Researcher: The target is a CYTH domain-containing protein from Bacillaceae.

Target sequence: MHQEIEIELKNLLTAAEFATVRAAFGLDDGAFFRQENYYFDTSSFALKEQAAALRIRAKEGRFTLTLKQTRADGSLLETHESITPSEAEALLAGAPLRGTIAVLLSEMGVNPQEVRYFGSLVTDRAEWPHEGGTLCLDHNRYLQREDYELEYEVDHVEAGEKRFLRLLGALGIPRRPAPNKIARFYARKKEMEERR

Starting binder sequence: GLEEEIAATREMIEWAQAKLAKQQGRKASLEAQLDDAEARYEAEGSLETFIEVAYHKEKINEAQDKIRLYQRKLSDAQARLAELLAQ

Structure prediction before any mutation:
Amino acid sequence: MHQEIEIELKNLLTAAEFATVRAAFGLDDGAFFRQENYYFDTSSFALKEQAAALRIRAKEGRFTLTLKQTRADGSLLETHESITPSEAEALLAGAPLRGTIAVLLSEMGVNPQEVRYFGSLVTDRAEWPHEGGTLCLDHNRYLQREDYELEYEVDHVEAGEKRFLRLLGALGIPRRPAPNKIARFYARKKEMEERR
Amino acid sequence: GLEEEIAATREMIEWAQAKLAKQQGRKASLEAQLDDAEARYEAEGSLETFIEVAYHKEKINEAQDKIRLYQRKLSDAQARLAELLAQ
């Protein structure tokens, strides 16, 4: 049985380049859908230090609390817990974590009582076909910052990269690889802490 | 022109159909994995097997969200094509 492999090419955009892509592909506001993620850690970033992350994702009236952990062998473990809107509101307001995720935090040596909401990452994304792949245009807002990125999902790296570079060149956009959204989010939080 | 708009709309339909089929297949695969995970949880009752069940349930929800998204895109594109062909 073959796994389906999708490769994702990413390019950071300026606000003007984002507007250029929108215009080139006729993307109005209705082409975008929104996803909101609310992140939790200790004041010392104990989860980040263990290559872990805790978030609430709000989408279509559903709230999911997710702990991602990197195991010693490098594999990723995701633990999910459906929560009510009331529970989500309480956690965002500082209520202590409970349940399965609190147990897992304690097993990691992290006091669940010290884990707090510290910031949100809101993404507006549009998706559409391009030359056999899928383009995704993201507008991200987090921690008093915004950034923009273009992603190209392809099934073949070499051909996909050629097409992506051709598109960027046609639009006057230089190649700018980027760290993933979460990495940029934490870098911004660290930046803000250092300026306090 | 009209011919270019029709071609772009047909591409959107084909793309949305492919995305929808992919997510429907993914959901079916996850449902089978959930059955296996539930059997293991019933047999073992451990925290680890409980987490596996919850994992697959959430991934099924994510796949279903994508199915609804691509069904909507497909429906919109099909309606647009009908408009263009009526011109």
């Amino acid at each position: 049985m073959h796994q389906e492999i999708e490769i994702e090419l990413k390019n950071l955009l300026t606000a003007a380049e984002f507007a250029t892509v929108r215009a080139a592909f006729g993307l109005d506001d209705g082409a975008f859908f929104r996803q909101e993620n609310y992140y939790f850690d200790t004041s010392s970033f104990a989860l980040k230090e263990q290559a872990a992350a805790l978030r609430i994702r709000a989408k279509e009236g559903r709230f999911t609390l997710t702990l991602k952990q990197t195991r010693a062998d490098g594999s990723l473990l995701e633990t999910h817990e459906s929560i009510t809107p009331s529970e989500a509101e309480a956690l965002l307001a500082g209520a202590p974590l409970r349940g399965t995720i609190a147990v897992l935090l304690s097993e990691m040596g992290v006091n669940p009582q010290e884990v707090r909401y510290f910031g949100s990452l809101v993404t507006d994304r549009a998706e559409w076909p391009h030359e056999g792949g899928t383009l995704c245009l993201d507008h991200n807002r987090y921690l008093q910052r915004e950034d923009y990125e273009l992603e190209y999902e392809v099934d073949h790296v070499e051909a996909g990269e050629k097409r992506f570079l051709r598109l960027l060149g046609a639009l006057g956009i230089p190649r700018r690889p980027a760290p993933n959204k979460i990495a940029r989010f934490y870098a911004r939080k660290k930046e803000m802490e250092e300026r306090r | 022109g009209l011919e270019e708009e029709i071609a772009a709309t047909r591409e959107m339909i084909e793309w949305a159909q492919a995305k929808l089929a992919k997510q429907q297949g993914r959901k079916a695969s996850l449902e089978a994995q959930l059955d296996d995970a539930e059997a293991r949880y019933e047999a073992e009752g451990s925290l680890e097997t409980f987490i596996e069940v919850a994992y697959h349930k959430e991934k099924i929800n994510e796949a279903q969200d994508k199915i609804r998204l691509y069904q909507r895109k497909l429906s919109d594109a099909q309606a647009r094509l009908a408009e263009l062909l009526a011109q």

Modeller: All structures and binding outcomes here are computed, not measured.

Researcher: What does Gln17→Glu + Lys22→Ser do to the binder?

Modeller: It is about level with the starting design in the prediction, so that design remains the baseline. Position 17 makes no lasting contact either way. Ser22 gives up the lysine's salt bridge to the target's Glu6, which appears dispensable.

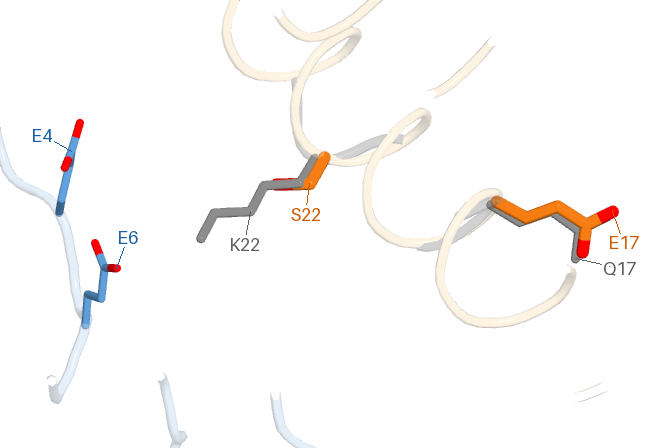
Gln17→Glu + Lys22→Ser with target Glu4 and Glu6; old side chains are gray, new ones orange and target residues blue. Each close-up shows one of several predicted models, with close polar atoms joined by dashes; the description keeps to bonds found in a majority of the models.

Researcher: And Ile51→Leu + Tyr55→Asn, on the second helix?

Modeller: That mutant is inferior by the score. Leu51 keeps the target's Thr79 and Leu104 but loses Thr100, while Asn55 only grazes target Glu78 and His80, where the tyrosine ring rested. The binder's Glu58 also loses its bonds to target Arg62 and Thr64. Thinner packing probably contributes.

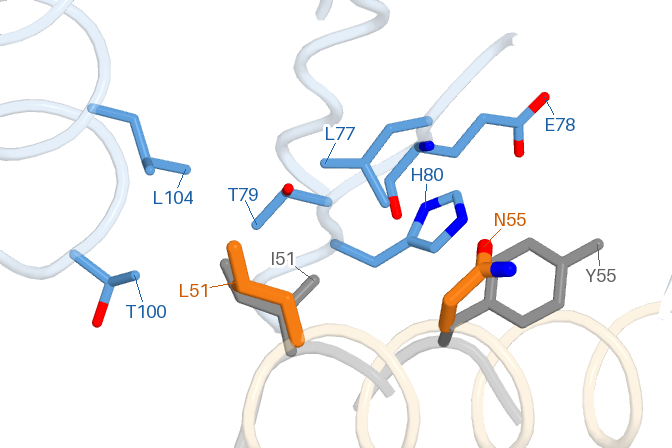
Ile51→Leu + Tyr55→Asn with target Glu78, Thr79, His80, Thr100 and Leu104.

Researcher: What about Tyr55→Phe + Asp65→Ser?

Modeller: It comes out far behind in the prediction. Phenylalanine lacks the tyrosine's hydroxyl, and serine lacks the charge that paired Asp65 with the target's Arg62. The mutant cannot be placed reliably on the target, so its contacts offer no explanation.

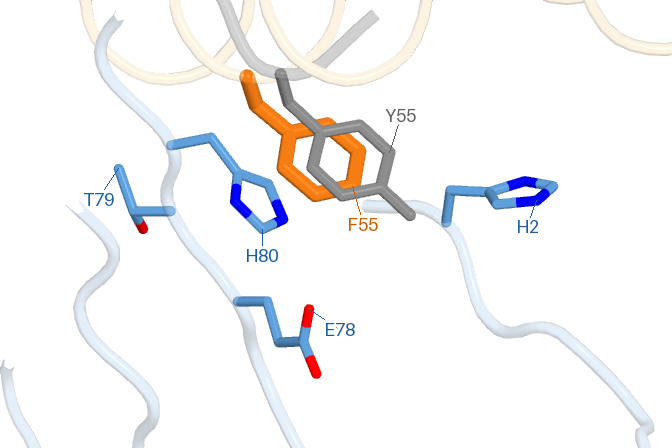
Tyr55→Phe with target Glu78, Thr79 and His80.

Researcher: How does Tyr55→Asn + Glu58→His fare?

Modeller: The pair is computed to be unfavorable. Asn55 hydrogen-bonds to the target backbone at Glu78 and His80, and His58 bonds to target His80. However, the salt bridges from binder Glu58 to target Arg62 and from binder Lys59 to target Glu78 disappear. The new bonds seem not to repay the lost ring and charge pairs.

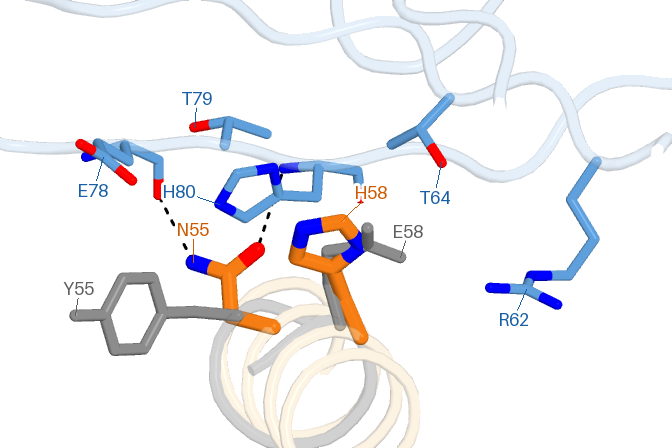
Tyr55→Asn + Glu58→His with target Arg62, Thr64, Glu78 and His80.

Researcher: Suppose the mutations are Lys22→Gly + Ala54→Gly.

Modeller: The prediction hardly moves, and the baseline stays. Again, losing the bridge from Lys22 to the target's Glu6 has no evident cost. Position 54 just brushes target His80, with or without its methyl group.

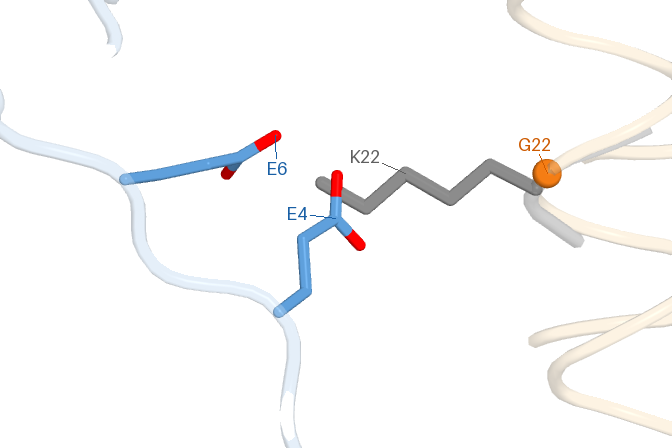
Lys22→Gly with target Glu4 and Glu6.

Researcher: What happens with Ala54→Ser + Lys73→Phe?

Modeller: This mutant is superior by the score and becomes the baseline. Ser54 hydrogen-bonds to the backbone of the target's His80. Lys73 scarcely reached the target, whereas Phe73 lies against its Glu127, Trp128, Pro129 and Thr134, a strand surface that a flat, nonpolar ring can cover. The binder shifts, and its Trp15 moves from target Glu127 and Trp128 onto Gly132 and Gly133, bonding to the Gly132 backbone. Two rings sharing this patch may explain the gain, though Ser54 could contribute.

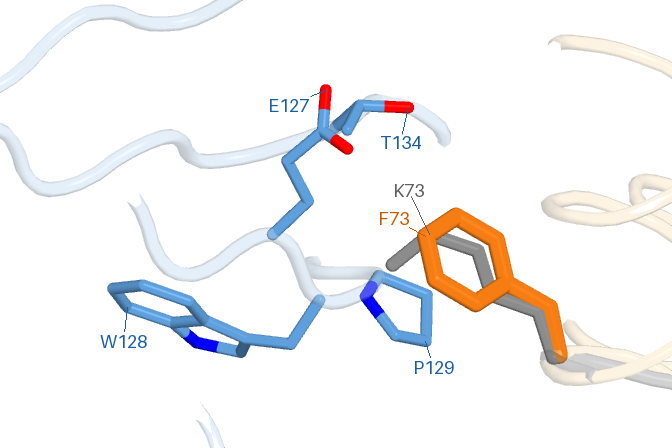
Lys73→Phe with target Glu127, Trp128, Pro129 and Thr134.

Researcher: And Asp35→Glu + Gln71→Glu?

Modeller: They are computed to be roughly neutral and are not kept. Neither position holds a contact with the target, before or after. Binder Leu47 and Ser54 lose some packing, without apparent consequence.

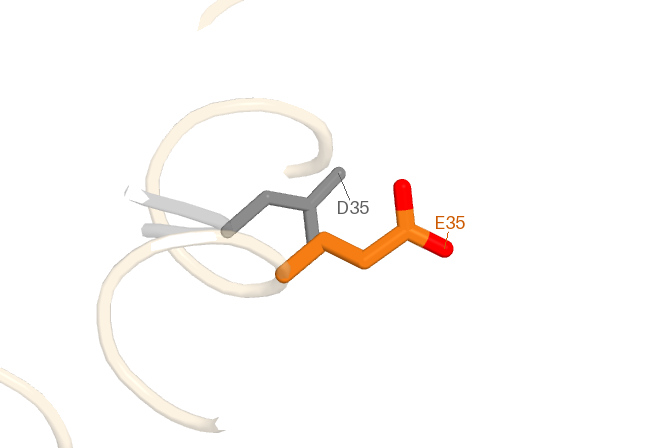
Asp35→Glu, with no target residue near enough to draw.

Researcher: How about Met12→Glu + Ser54→Gly?

Modeller: The pair comes out ahead in the prediction, and both mutations join the baseline. Glu12, on the first helix, rests against the target's Pro129 as methionine did. Gly54 gives up the serine's hydrogen bond and packing at target His80. These contacts don't explain the gain, but they suggest that bond was not essential.

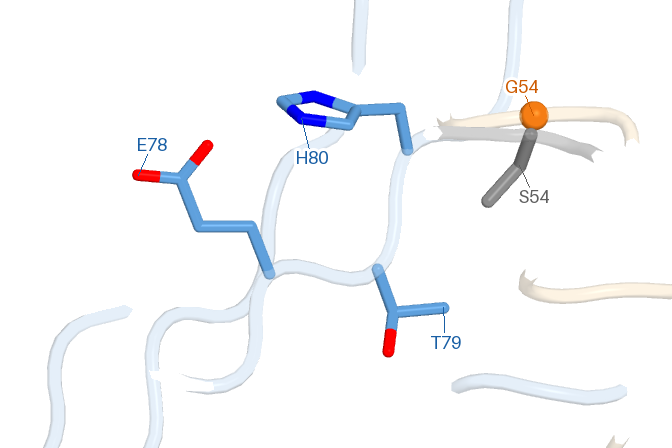
Ser54→Gly with target Glu78, Thr79 and His80.

Researcher: What does Leu47→Arg + Leu69→Arg do?

Modeller: It is computed to be favorable and is carried forward. Arg47 preserves the leucine's packing on Thr100 and Leu104 in a target helix and adds a salt bridge to Glu107. Leu69 only leaned on target Glu127; Arg69 pairs with Glu127 and Glu153 and lies against Thr134, despite the target's Arg125 nearby. Binder Arg72 also gains a bridge to Glu127, while Lys66 loses one to Glu153. Arginine plausibly suits both sites because its long stem packs while its charged tip reaches acids.

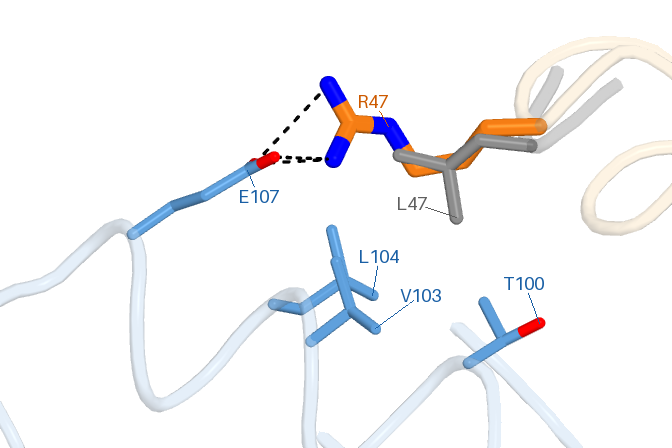
Leu47→Arg with target Thr100, Val103, Leu104 and Glu107.

Researcher: And Arg26→Thr + Arg69→Ala?

Modeller: That mutant is markedly inferior by the score. Arg26 only skimmed the target's Glu4, and threonine makes no lasting contact. Ala69 loses the bridges to target Glu127 and Glu153, the more obvious suspect. The binder also shifts, sending Trp15 from the target's glycines back to Glu127 and Trp128.

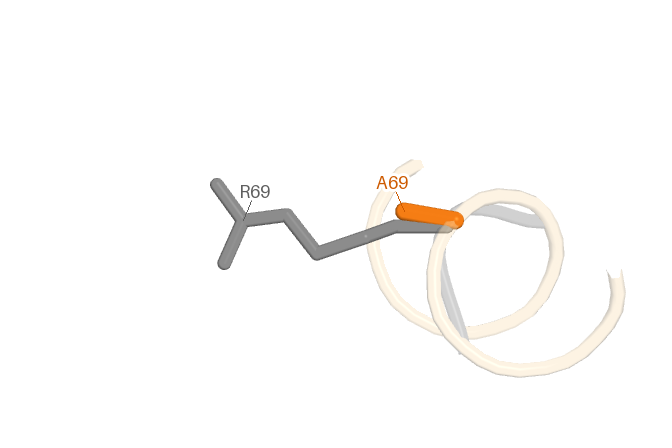
Arg69→Ala, with no target residue near enough to draw.

Researcher: What about Gln33→Met + Phe73→Leu?

Modeller: It falls behind in the prediction. Position 33 stays clear of the target. Leu73 holds none of the ring's contacts around target Trp128 and Pro129, and binder Trp15 again slides off the glycines. Nonpolar character alone seems insufficient at 73.

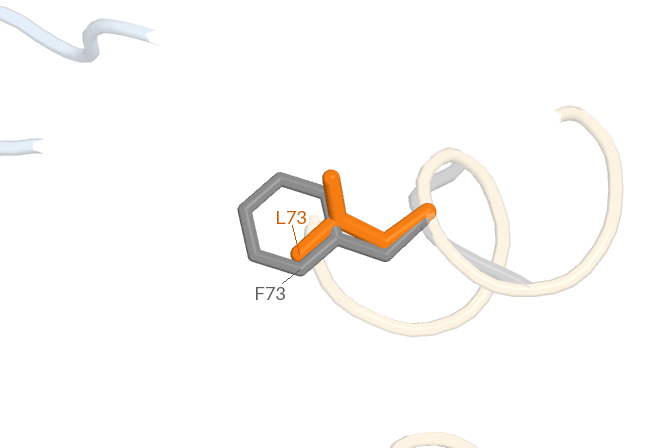
Phe73→Leu, with no target residue near enough to draw.

Researcher: How does Arg26→Thr + Lys66→Tyr compare?

Modeller: It is computed to be strongly unfavorable. Lys66 forms a salt bridge with the target's Glu6 in the baseline, whereas Tyr66 merely grazes Glu127, and binder Trp15 leaves the glycines. The lost charge pair may matter, but both mutants containing Thr26 fare very poorly, so that mutation could be responsible too.

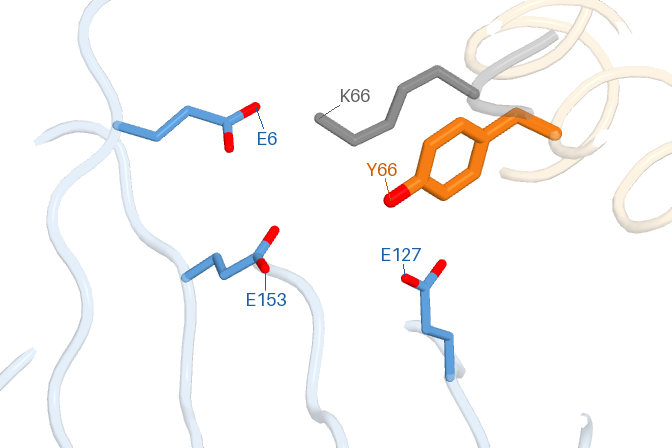
Lys66→Tyr with target Glu6, Glu127 and Glu153.

Researcher: And Glu58→Asp + Phe73→Trp?

Modeller: By the score, the mutant is inferior. Asp58 still touches the target's His80, and Trp73 meets the same four residues as phenylalanine. Elsewhere, binder Arg47 comes off target Thr100 and binder Arg69 off Thr134. The bulkier ring or shorter acid may disturb the fit, but the contacts leave the cause unclear.

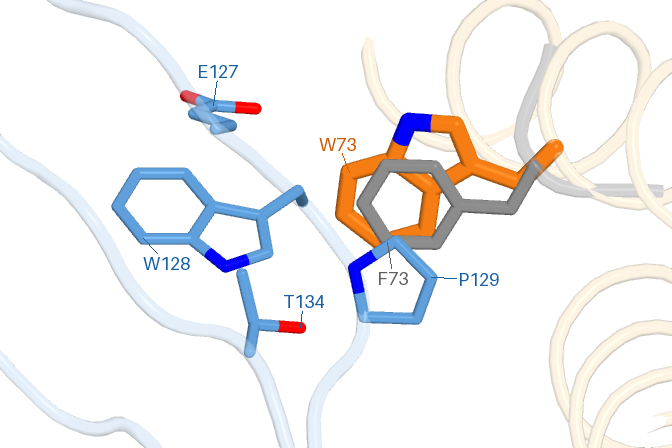
Phe73→Trp with target Glu127, Trp128, Pro129 and Thr134.

Researcher: What happens with Trp15→His + Arg69→Ser?

Modeller: The prediction puts it far behind. His15 loses the tryptophan's packing on target Pro129, Gly132 and Gly133, along with its backbone hydrogen bond. Ser69 touches target Glu127 but cannot form salt bridges. The binder shifts, probably because two neighboring anchors are weakened together.

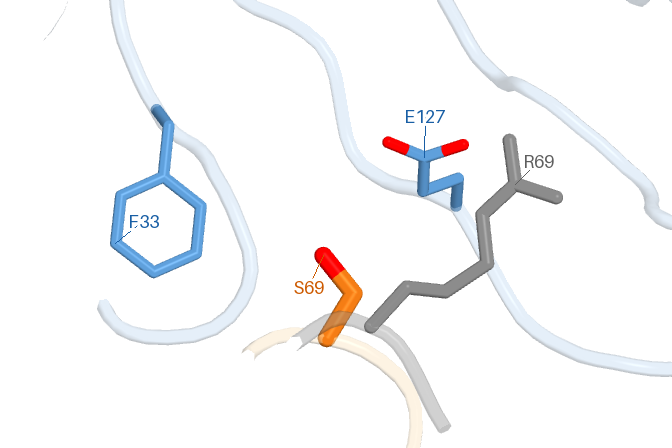
Arg69→Ser with target Phe33 and Glu127.

Researcher: How about Arg72→Gln + Phe73→His?

Modeller: This pair is computed to be unfavorable. Neutral Gln72 drops the bridge to the target's Glu127, and the smaller, more polar His73 only brushes that residue. Binder Trp15 retreats from the glycines as it does with Leu73, suggesting that Phe73 helps hold it there.

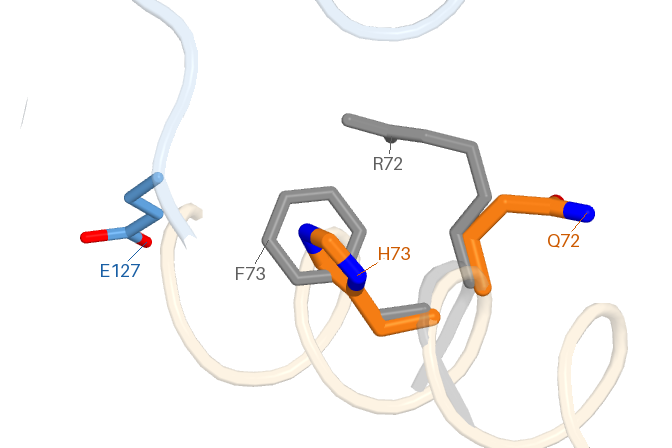
Arg72→Gln + Phe73→His with target Glu127.

Researcher: And Tyr70→Gln + Phe73→Tyr?

Modeller: It is much inferior by the score. Gln70 loses a marginal contact with the target's Thr134. Tyr73 keeps target Trp128 and Pro129 but loses Glu127 and Thr134, and the shifted binder gives up Trp15's bond to target Gly132. The added hydroxyl may fit poorly, though losing the ring at 70 could also matter.

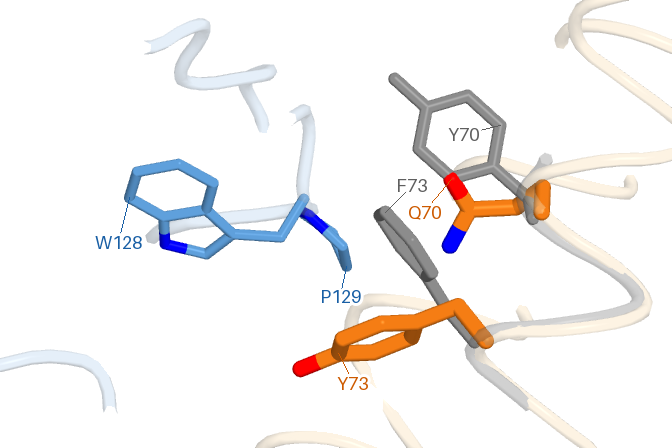
Tyr70→Gln + Phe73→Tyr with target Trp128 and Pro129.

Researcher: What does Phe50→Met + Ile51→Val do?

Modeller: It ties, more or less, with the baseline in the prediction and is not adopted. Met50 has less contact with the target's Thr100, and Val51 keeps Thr79 but loses Leu77. New bonds from binder Glu58 to target Thr64 and binder Lys59 to target Glu78 may compensate.

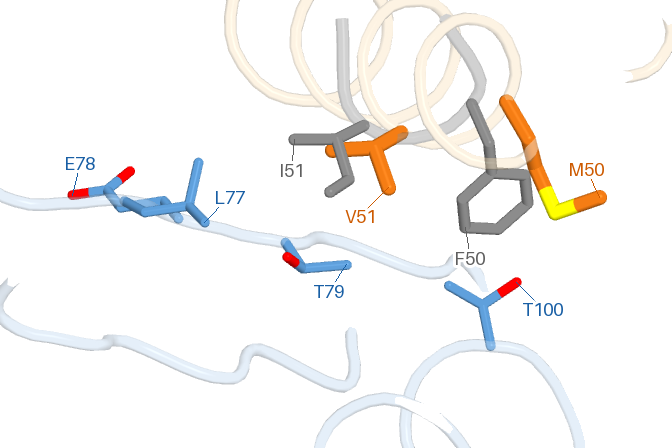
Phe50→Met + Ile51→Val with target Leu77, Thr79 and Thr100.

Researcher: And Arg47→Met + Phe50→Leu?

Modeller: The computed result is essentially unchanged, so the baseline stands. Met47 packs against target Thr100 and Val103 without the bridge to Glu107. Leu50 only skims Thr100, which binder Ile51 now reaches. That bridge looks optional, hinting that Arg69 mattered more when the two arginines arrived together.

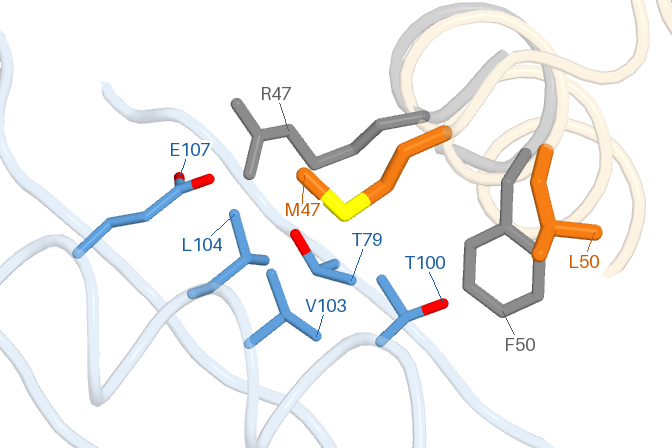
Arg47→Met + Phe50→Leu with target Thr100, Val103, Leu104 and Glu107.

Researcher: Which design is best overall?

Modeller: The one carrying Met12→Glu + Leu47→Arg + Ala54→Gly + Leu69→Arg + Lys73→Phe. It comes out far ahead of the start in the prediction, with a confidently modelled interface.

Final binder sequence: GLEEEIAATREEIEWAQAKLAKQQGRKASLEAQLDDAEARYEAEGSRETFIEVGYHKEKINEAQDKIRRYQRFLSDAQARLAELLAQ

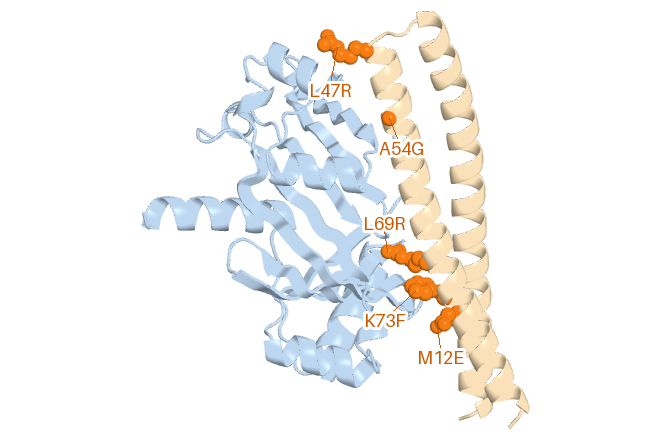
The final complex, with the target pale blue, the binder pale orange and side chains that differ from the start as orange spheres.

Researcher: What does this target want from a binder?

Modeller: The predictions favor two rings around the target's Pro129: Phe73 covering Glu127 through Pro129 and Thr134, and Trp15 against Gly132 and Gly133. Beside them, they favor long, positive side chains, with Arg69 reaching target Glu127 and Glu153, Arg72 reaching Glu127 and Lys66 reaching Glu6. Near the target's Thr100, binder positions 47, 50 and 51 tolerate several side chains that can pack, while glycine suffices at 54.

The predictions argue against shortening Arg69 or replacing Phe73 with leucine, histidine, tyrosine or tryptophan. Mutants that alter Trp15, Arg26, Tyr55 or Glu58 also fall behind. Because every mutation comes paired with another, these preferences for individual positions remain inferences.